# Mutating an antibody Fv against Chlamydiaceae CT_335

The target is the nucleoid-associated protein CT_335 from Chlamydiaceae. The site spans helical stretches near both ends of the chain and the C-terminal tail.

Target sequence: MGSGYAKKKKEAKLMERQFMEMEASLEQKRFSGEAGNGLVSVTINGKCDLVDVRIKPDCLDPEDPEVVADLFRAAFKAAKAALDSEMSAMQMGMPF

Starting Fv: VH: QVQLVQSGGGVVQPGRSLKLSCLASGYTFTFGIMNWVKQRPGRGLEWIGRILIYNGKTHYNQDFKDRFTISRDKSKNTLYLQMNSLRPEDTAVYYCARIGPSGRIDWGQGTLVTVSS VL: DIQMTQSPSTLSASVGDRVTITCKASENVKSYLSWYQQKPGKAPKLLIYGASLLETGVPSRFSGSGSGTDFTLTISSLQPDDFATYYCGQINSKLGTFGQGTKVEVK

In silico complex, binder last:
């Protein structure tokens, strides 16, 4: 019976609880990306669900709809990069 | 509660392929590490490889890396084992296993794969 | 590669005996060592994780000790339900490895 058993057990339980709480909070996290100097803005949550899209009228051209589609793809890529950066940092900081 | 429910096993001829599934319930998204483990009848446990759920990075036991591929679908909370060019010695029970941050391991119930002519 | 070597491979014991199983790792695994119990036709069952931490629902007659490379599983008073095969294992970093198993059987 080690002198540190109760401390080890408490630390293990705390670690599992903190991980579960962090996972539960992912839906509330927000990651945004922009394209065209703010013409299109995309926001996703920590589960990569689309939360919001903002499109300024200045990029809407009925004769060239690919402009806004390209800006959306770029904005989403930027939001995804921000998400990936934060999640990778979180995973590297874990004891496991 | 995390539960791992396995499926996709069966009887298959040598040289064929089979894809095993492991559904993690109790979450929709994890940072955890998932593993596949092989156990031949009457033999010990043999680690196949692992995948980091968030980024999909894999590591394999050298004995399996050429024929077996681990993947996951985060949107379905499902881990996969693709087994190609199956041989009679691949006849075994295959387990998925999740490793938690404290070092606890949760096991699936196992999936039997039988490779015979 | 990290190799896990268990001793003994087979152990004959009677109910009430103190049983000791050892596991040696070829490299330092700190305390990331688990012990499993397996009965025929069943998945492995976690007994001990973190070298010494008892899993919920596991009887207190089971205990684990050690760190680094040398680890021990002890059953203080063997019960009929404890006749099974026991494995040590570690899964960290890039590799998972298991010991070859110790079968505890009726004398």

Numbering is sequential along each chain; binder residues are marked VH or VL, and all others are the target's. The structures and binding effects, however plausible, are computed rather than measured.

Initially, VH Phe31 lies against Phe19, Met22, Met87, Met90 and Met94, VH Pro101 and VH Ser102 meet Glu16, and VL Leu53 rests on Tyr5, Lys8 and Lys9. Each design is built from and compared with the reference, the best design so far.

## Design 1: VL Ser52→Val

The predicted effect of VL Ser52→Val is inconsequential. Both side chains only graze Tyr5 and Lys8, so the starting Fv remains the reference.

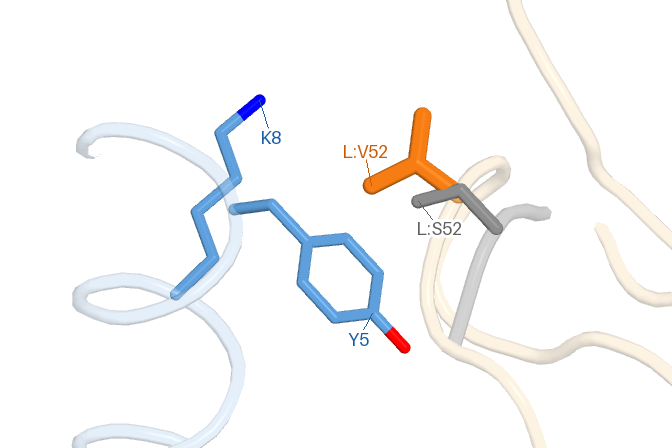
VL Ser52→Val beside Tyr5 and Lys8, with the old side chain gray, the new one orange and target residues blue. Dashes in these pictures mark polar contacts in a single prediction; the description keeps to bonds found in a majority of the models.

## Design 2: VL Tyr32→Phe

The binder with VL Tyr32→Phe should bind about as avidly as the reference, which stays. Tyrosine only brushes Pro95 and phenylalanine makes no steady contact, suggesting the hydroxyl contributes little in this pose.

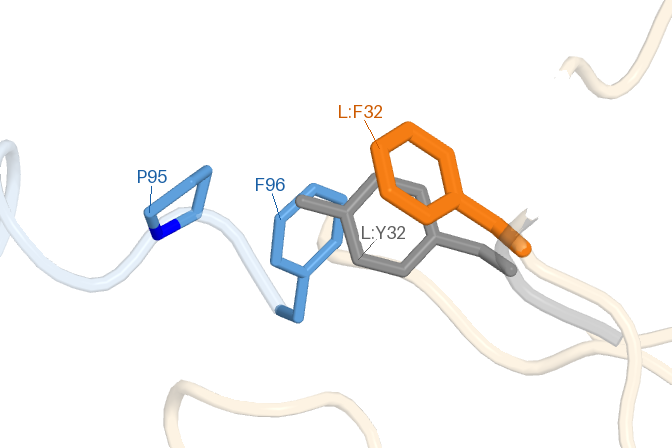
VL Tyr32→Phe with Pro95 and Phe96.

## Design 3: VL Ser31→Asp

Swapping in VL Ser31→Asp is predicted to give a far stronger binder. Serine hardly reaches Lys8, whereas aspartate forms a salt bridge with it, the likely source of the gain. Hydrogen bonds also appear from VH Gly32 to Gln91 and from VH Arg50 to the Phe96 backbone. This becomes the reference.

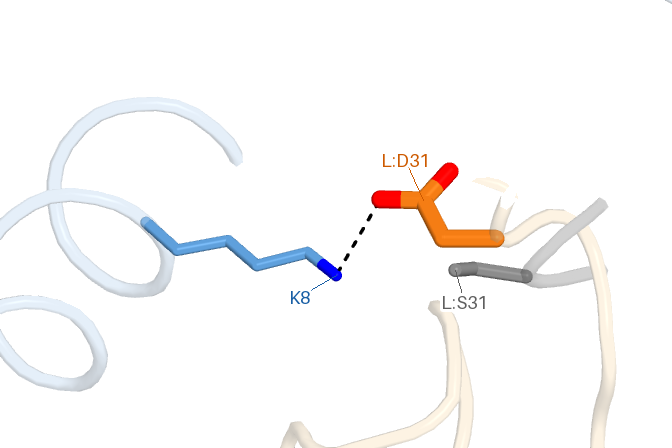
VL Ser31→Asp with Lys8.

## Design 4: VH Asn55→Leu + VH Ser102→Gly + VL Leu53→Val

This variant is predicted to underperform the reference and is dropped. VH Leu55 gains contact with Ser88, and VL Val53 keeps the leucine's partners. Glycine at VH 102, however, gives up packing against Ala12 and hydrogen bonds to Glu16. That loss is a plausible cause, though no mutation is isolated.

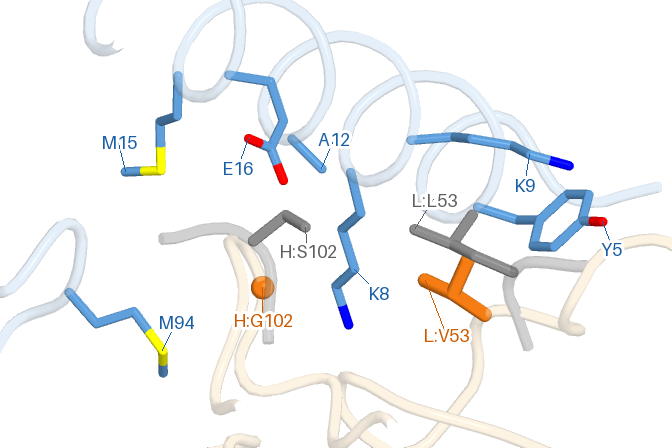
VL Leu53→Val and VH Ser102→Gly with Tyr5, Lys8, Lys9, Ala12 and Glu16.

## Design 5: VH Tyr27→Leu + VH Thr28→Gly + VL Ser52→Met

The computed verdict on this combination is beneficial. VH Leu27 settles against Met20 and Glu23, where tyrosine only skimmed Glu23. VH Gly28 trades packing for a backbone hydrogen bond to Glu23, and VH Thr30 gains a bond there too. VL Met52 lies against Tyr5 and Lys8, which serine scarcely reached. The credit cannot be divided, and all three enter the new reference.

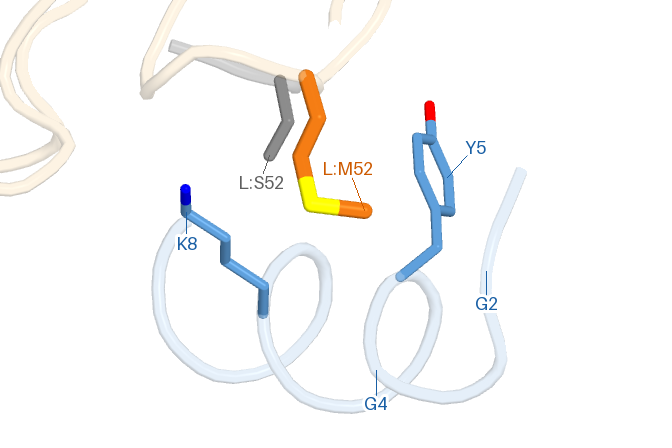
VL Ser52→Met with Gly4, Tyr5 and Lys8.

## Design 6: VH Ile53→Leu

The binder with VH Ile53→Leu should bind less avidly than the reference and is set aside. Backbone hydrogen bonds to Gln91 disappear from both this residue and VH Phe31. Isoleucine's branching near the backbone may help hold the loops in position.

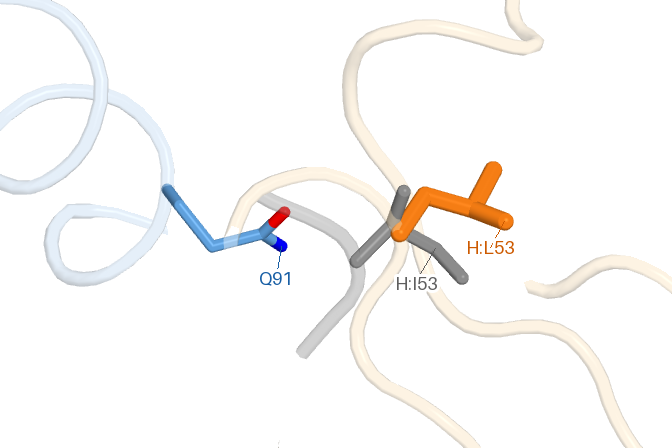
VH Ile53→Leu with Gln91.

## Design 7: VH Gly28→Ile + VH Gly32→Asn + VH Leu52→Ile

Swapping in these mutations is expected to leave a far weaker binder, so none is kept. VH Ile28 packs against Glu23 in place of the backbone bond, and VH Ile52 loosens contact with Gln91. VH Asn32 bonds to Glu23, but VH Leu27 and VH Thr30 lose hold of it. Replacing two glycines may distort CDR-H1.

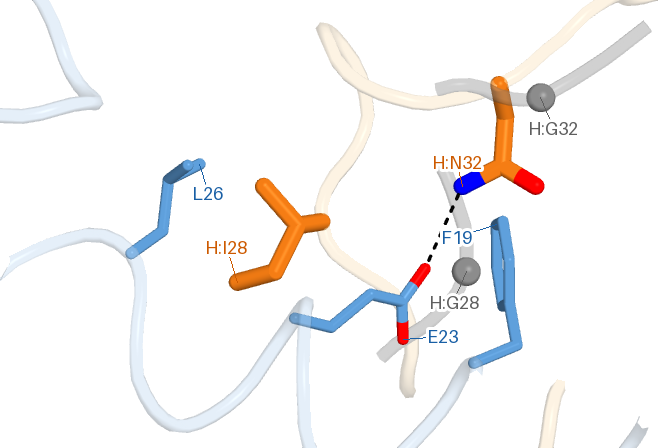
VH Gly28→Ile and VH Gly32→Asn with Phe19, Glu23 and Leu26, the old binder superposed on the new pose.

## Design 8: VH Thr30→Pro + VH Ile33→Ser + VL Tyr49→His

This variant is predicted to fall far short of the reference and is discarded. It yields no reliable pose, so only the old contacts offer clues. Proline lacks the hydroxyl with which threonine can bond to Glu23, and serine lacks the bulk that covered Met94 and Phe96. Framework residue VL Tyr49 was only marginally in contact.

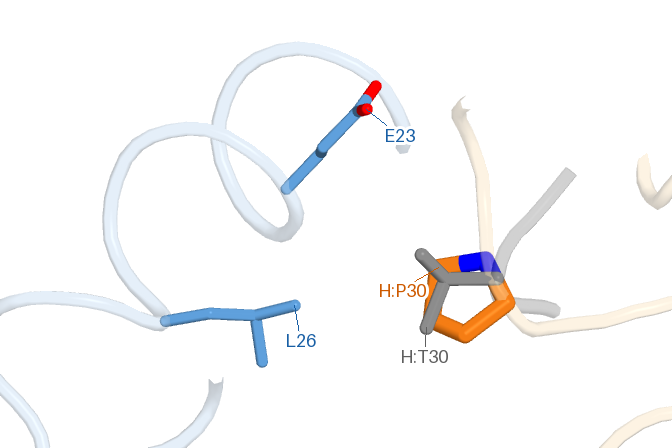
VH Thr30→Pro with Glu23 and Leu26.

## Design 9: VL Met52→Asp

VL Met52→Asp is computed to be inconsequential, and methionine stays. A salt bridge to Lys8 replaces packing against Tyr5 and Lys8. The exchange may come out even because VL Asp31 already pairs with that lysine.

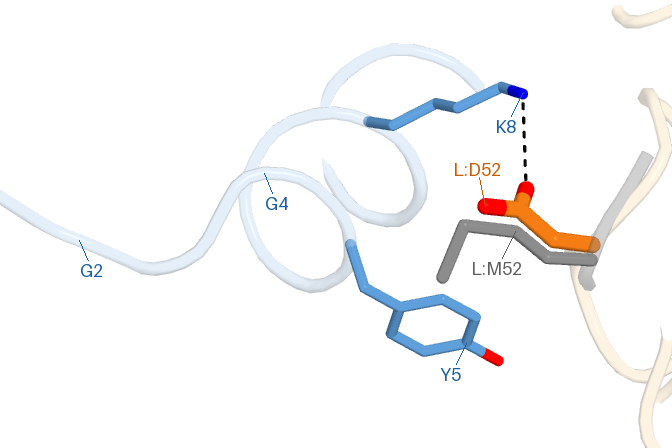
VL Met52→Asp with Gly4, Tyr5 and Lys8.

## Design 10: VH Phe31→Met + VH Leu52→Phe + VH Pro101→Ile

This binder should bind less avidly than the reference, which stands. VH Met31 still reaches Met87 and Met90, but its backbone bond moves from Gln91 to Glu23. VH Phe52 keeps contact with Gln91, and VH Ile101 adds a backbone bond to Glu16. Lost bonds from VH Ile53 and VH Tyr54 to Gln91, and from VH Thr30 to Glu23, may outweigh that addition.

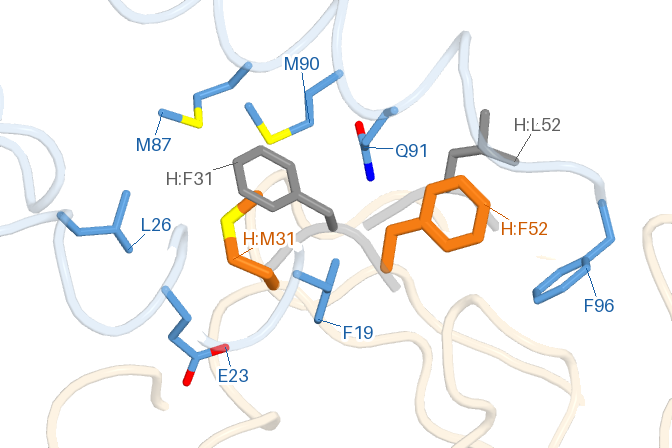
VH Phe31→Met and VH Leu52→Phe with Phe19, Glu23, Leu26, Met87, Met90 and Gln91.

## Design 11: VH Gly32→Ala + VH Gly103→Ser + VL Leu54→Glu

Introducing these mutations is predicted to weaken binding, and they are dropped. Neither glycine replacement gains a firm contact. VL Glu54 loses the leucine's backbone bonds to Tyr5 and Lys9 and forms no salt bridge, suggesting that an acid near lysines is not sufficient in itself.

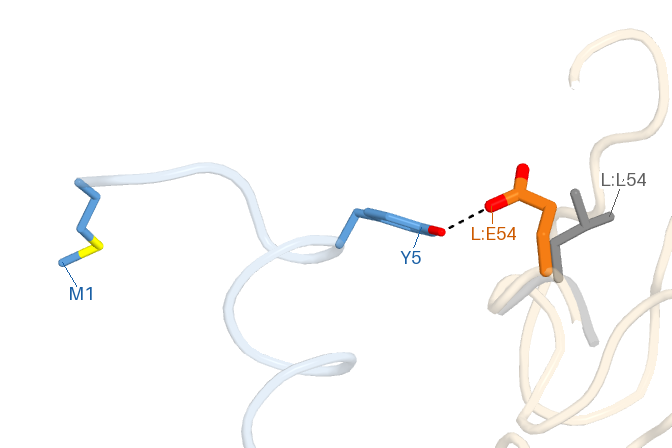
VL Leu54→Glu with Met1 and Tyr5.

## Design 12: VH Ser102→Tyr

The binder with VH Ser102→Tyr is predicted to match the reference, so serine stays. Tyrosine gives up the bonds to Glu16 but bonds to Glu11 and lies along Lys8, Ala12 and Met15. Unlike glycine in design 4, it supplies replacement contacts, which may explain the tolerance.

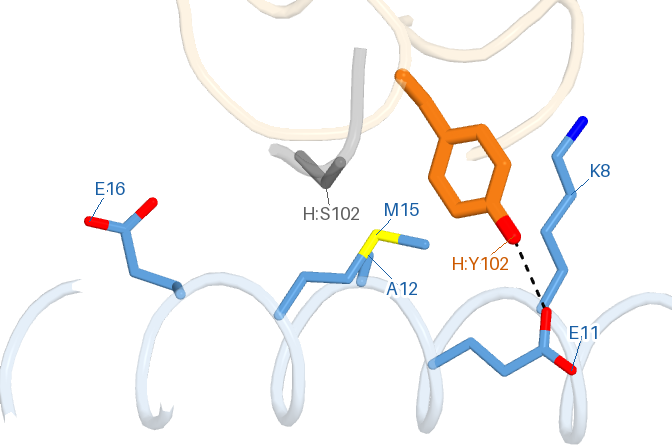
VH Ser102→Tyr with Lys8, Glu11, Ala12, Met15 and Glu16.

## Design 13: VH Leu52→Ile + VH Tyr54→Glu + VL Gly96→Leu

The predicted effect of this set is beneficial, making it the reference. VH Ile52 keeps contact with Gln91. VH Glu54 still packs against Met87 and Gln91 but loses hydrogen bonds to Asp84 and Gln91, and VL Leu96, like glycine, has no steady contact. These local changes do not explain the gain. It may be indirect, since VL Tyr32 now bonds to the Pro95 backbone, VL Lys94 meets Phe96 and VH Leu27 reaches Ala24.

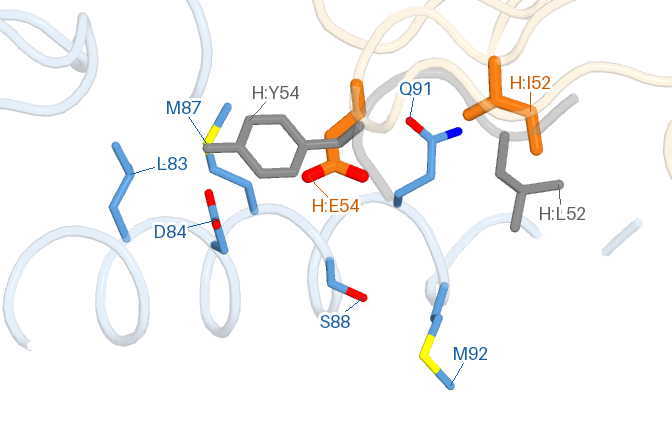
VH Tyr54→Glu and VH Leu52→Ile with Asp84, Met87, Ser88 and Gln91.

## Design 14: VH Phe31→Val + VL Asp31→Glu + VL Tyr32→Phe

This binder should bind far less avidly than the reference and is discarded. No dependable pose emerges. Valine is probably too small for the hydrophobic patch under VH Phe31, and the longer glutamate may misplace the Lys8 salt bridge. VL Tyr32→Phe, neutral in design 2, now alters a residue that hydrogen-bonds to Pro95.

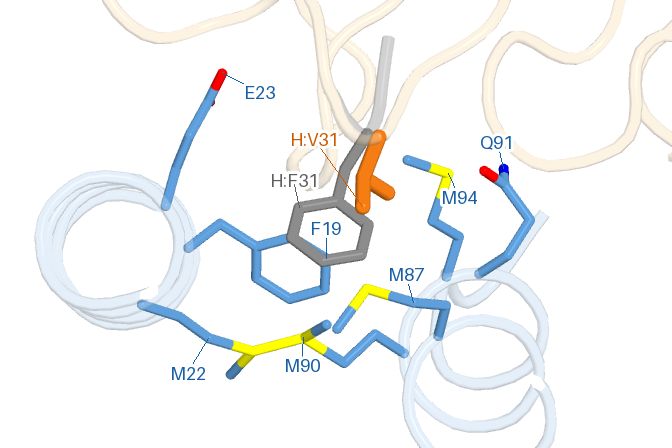
VH Phe31→Val with Phe19, Met22, Met87, Met90 and Met94.

## Design 15: VH Gly28→Thr + VH Glu54→Tyr + VL Met52→Asp

Swapping in this set is expected to give a far weaker binder, leaving the reference unchanged. VH Thr28 touches Met20 but loses the backbone bond to Glu23. VH Tyr54 adds contact with Ser88 without recovering its bond to Asp84. VL Asp52 again pairs with Lys8 and was neutral alone, so the two VH reversions are the likelier causes.

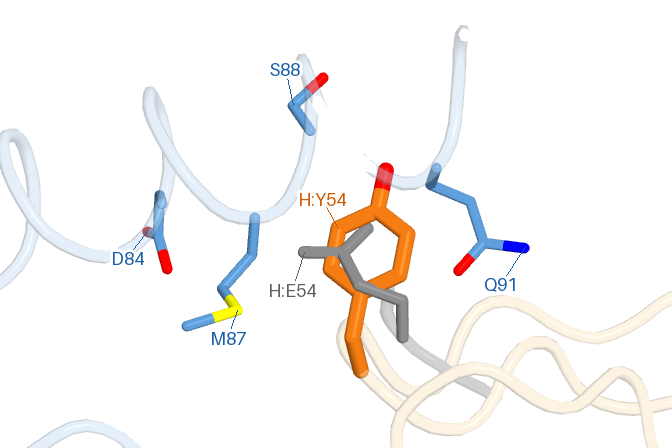
VH Glu54→Tyr with Asp84, Met87, Ser88 and Gln91.

## Design 16: VH Gly28→Arg + VH Ile33→Leu + VH Gly100→Ser

This variant is predicted to underperform the reference and is not kept. VH Arg28 bonds to the Glu23 backbone and pairs with Glu27, but sits near the like-charged Lys47. VH Leu33 retains contact with Phe96, and VH Ser100 adds a bond to Glu16. The cost may lie in VH Leu27 leaving Glu23 and Ala24, and VH Phe31 losing its Gln91 bond.

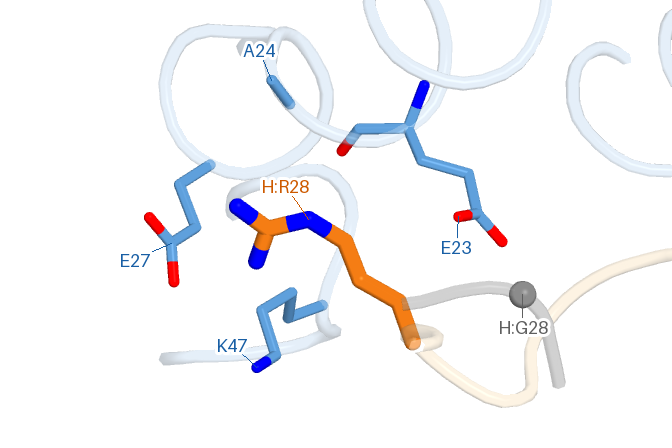
VH Gly28→Arg with Glu23, Ala24, Glu27 and Lys47, the old binder superposed on the new pose.

## Design 17: VH Gly28→Glu

VH Gly28→Glu is computed to be highly detrimental, and glycine stays. Glutamate forms a salt bridge with Lys47, but the pose shifts, and VH residues 28 and 30 lose their hydrogen bonds to Glu23. Since isoleucine, threonine and arginine here also accompany declines, the loop probably needs glycine's small size or flexibility.

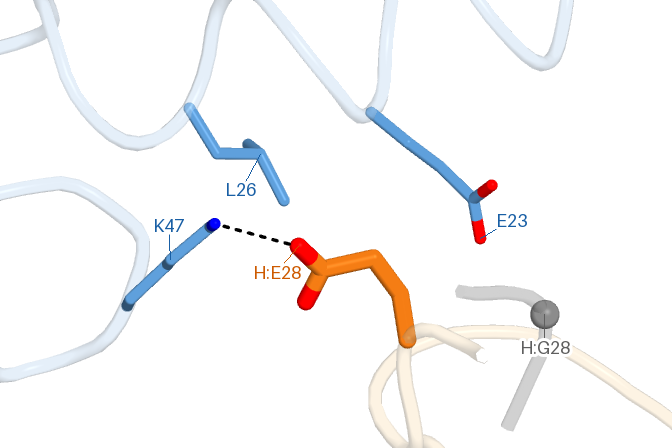
VH Gly28→Glu with Glu23, Leu26 and Lys47, the old binder superposed on the new pose.

## Design 18: VH Glu54→Asn + VH Gly103→Trp + VL Leu53→Asp

This binder should bind far less avidly than the reference and is discarded. Without a credible pose, the cause is uncertain. Aspartate removes the nonpolar surface that lay against Tyr5, Lys8 and Lys9, tryptophan may crowd Phe96, and asparagine may lose reach toward Met87 and Gln91.

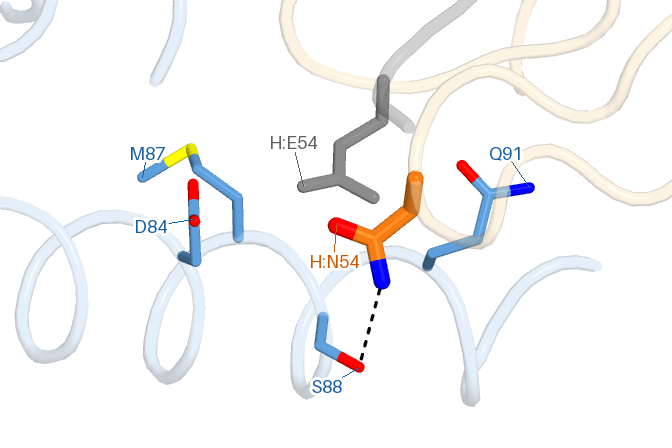
VH Glu54→Asn with Asp84, Met87, Ser88 and Gln91.

## The final design

Design 13 is the best overall, with far stronger predicted binding than the start and an interface modelled with moderate confidence. It carries VH Tyr27→Leu + VH Thr28→Gly + VH Leu52→Ile + VH Tyr54→Glu + VL Ser31→Asp + VL Ser52→Met + VL Gly96→Leu.

Final Fv: VH: QVQLVQSGGGVVQPGRSLKLSCLASGLGFTFGIMNWVKQRPGRGLEWIGRIIIENGKTHYNQDFKDRFTISRDKSKNTLYLQMNSLRPEDTAVYYCARIGPSGRIDWGQGTLVTVSS VL: DIQMTQSPSTLSASVGDRVTITCKASENVKDYLSWYQQKPGKAPKLLIYGAMLLETGVPSRFSGSGSGTDFTLTISSLQPDDFATYYCGQINSKLLTFGQGTKVEVK

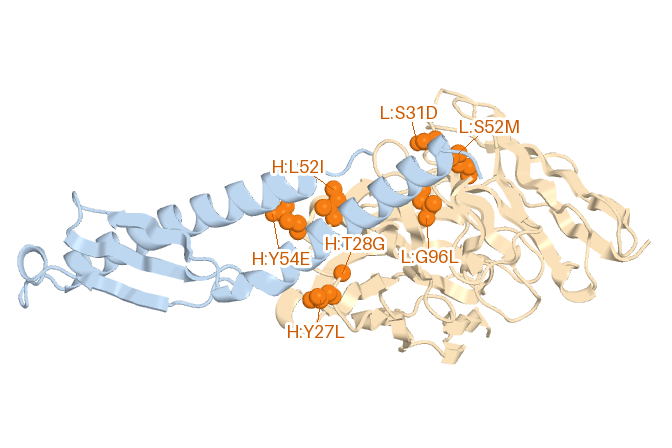
The final complex, with the target pale blue, the binder pale orange and side chains that differ from the start as orange spheres.

## What the predictions favor

At the N-terminal end of the site, the predictions favor aspartate at VL 31 to pair with Lys8, the clearest single gain. VL Leu53 and VL Leu54 supply packing and backbone bonds around Tyr5 and Lys9, while VL 52 accepts methionine or aspartate. Near Glu16, VH Pro101 provides packing, and VH 102 suits a hydrogen-bonding side chain, either serine or tyrosine.

Around Glu23, they favor leucine at VH 27, glycine at VH 28 and threonine at VH 30. A large hydrophobic residue, VH Phe31, covers Phe19, Met22, Met87 and Met90, and isoleucine is preferred to leucine at VH 53 beside Gln91. VH Ile33, VL Tyr32 and CDR-L3 hold the tail at Pro95 and Phe96.

They disfavor side chains at VH 28, even ones that make salt bridges. With less certainty, because these mutations come in groups, they also disfavor enlarging VH Gly32 or VH Gly103, shrinking VH Phe31 or VH Ile33, and placing acids at VL 53 or VL 54.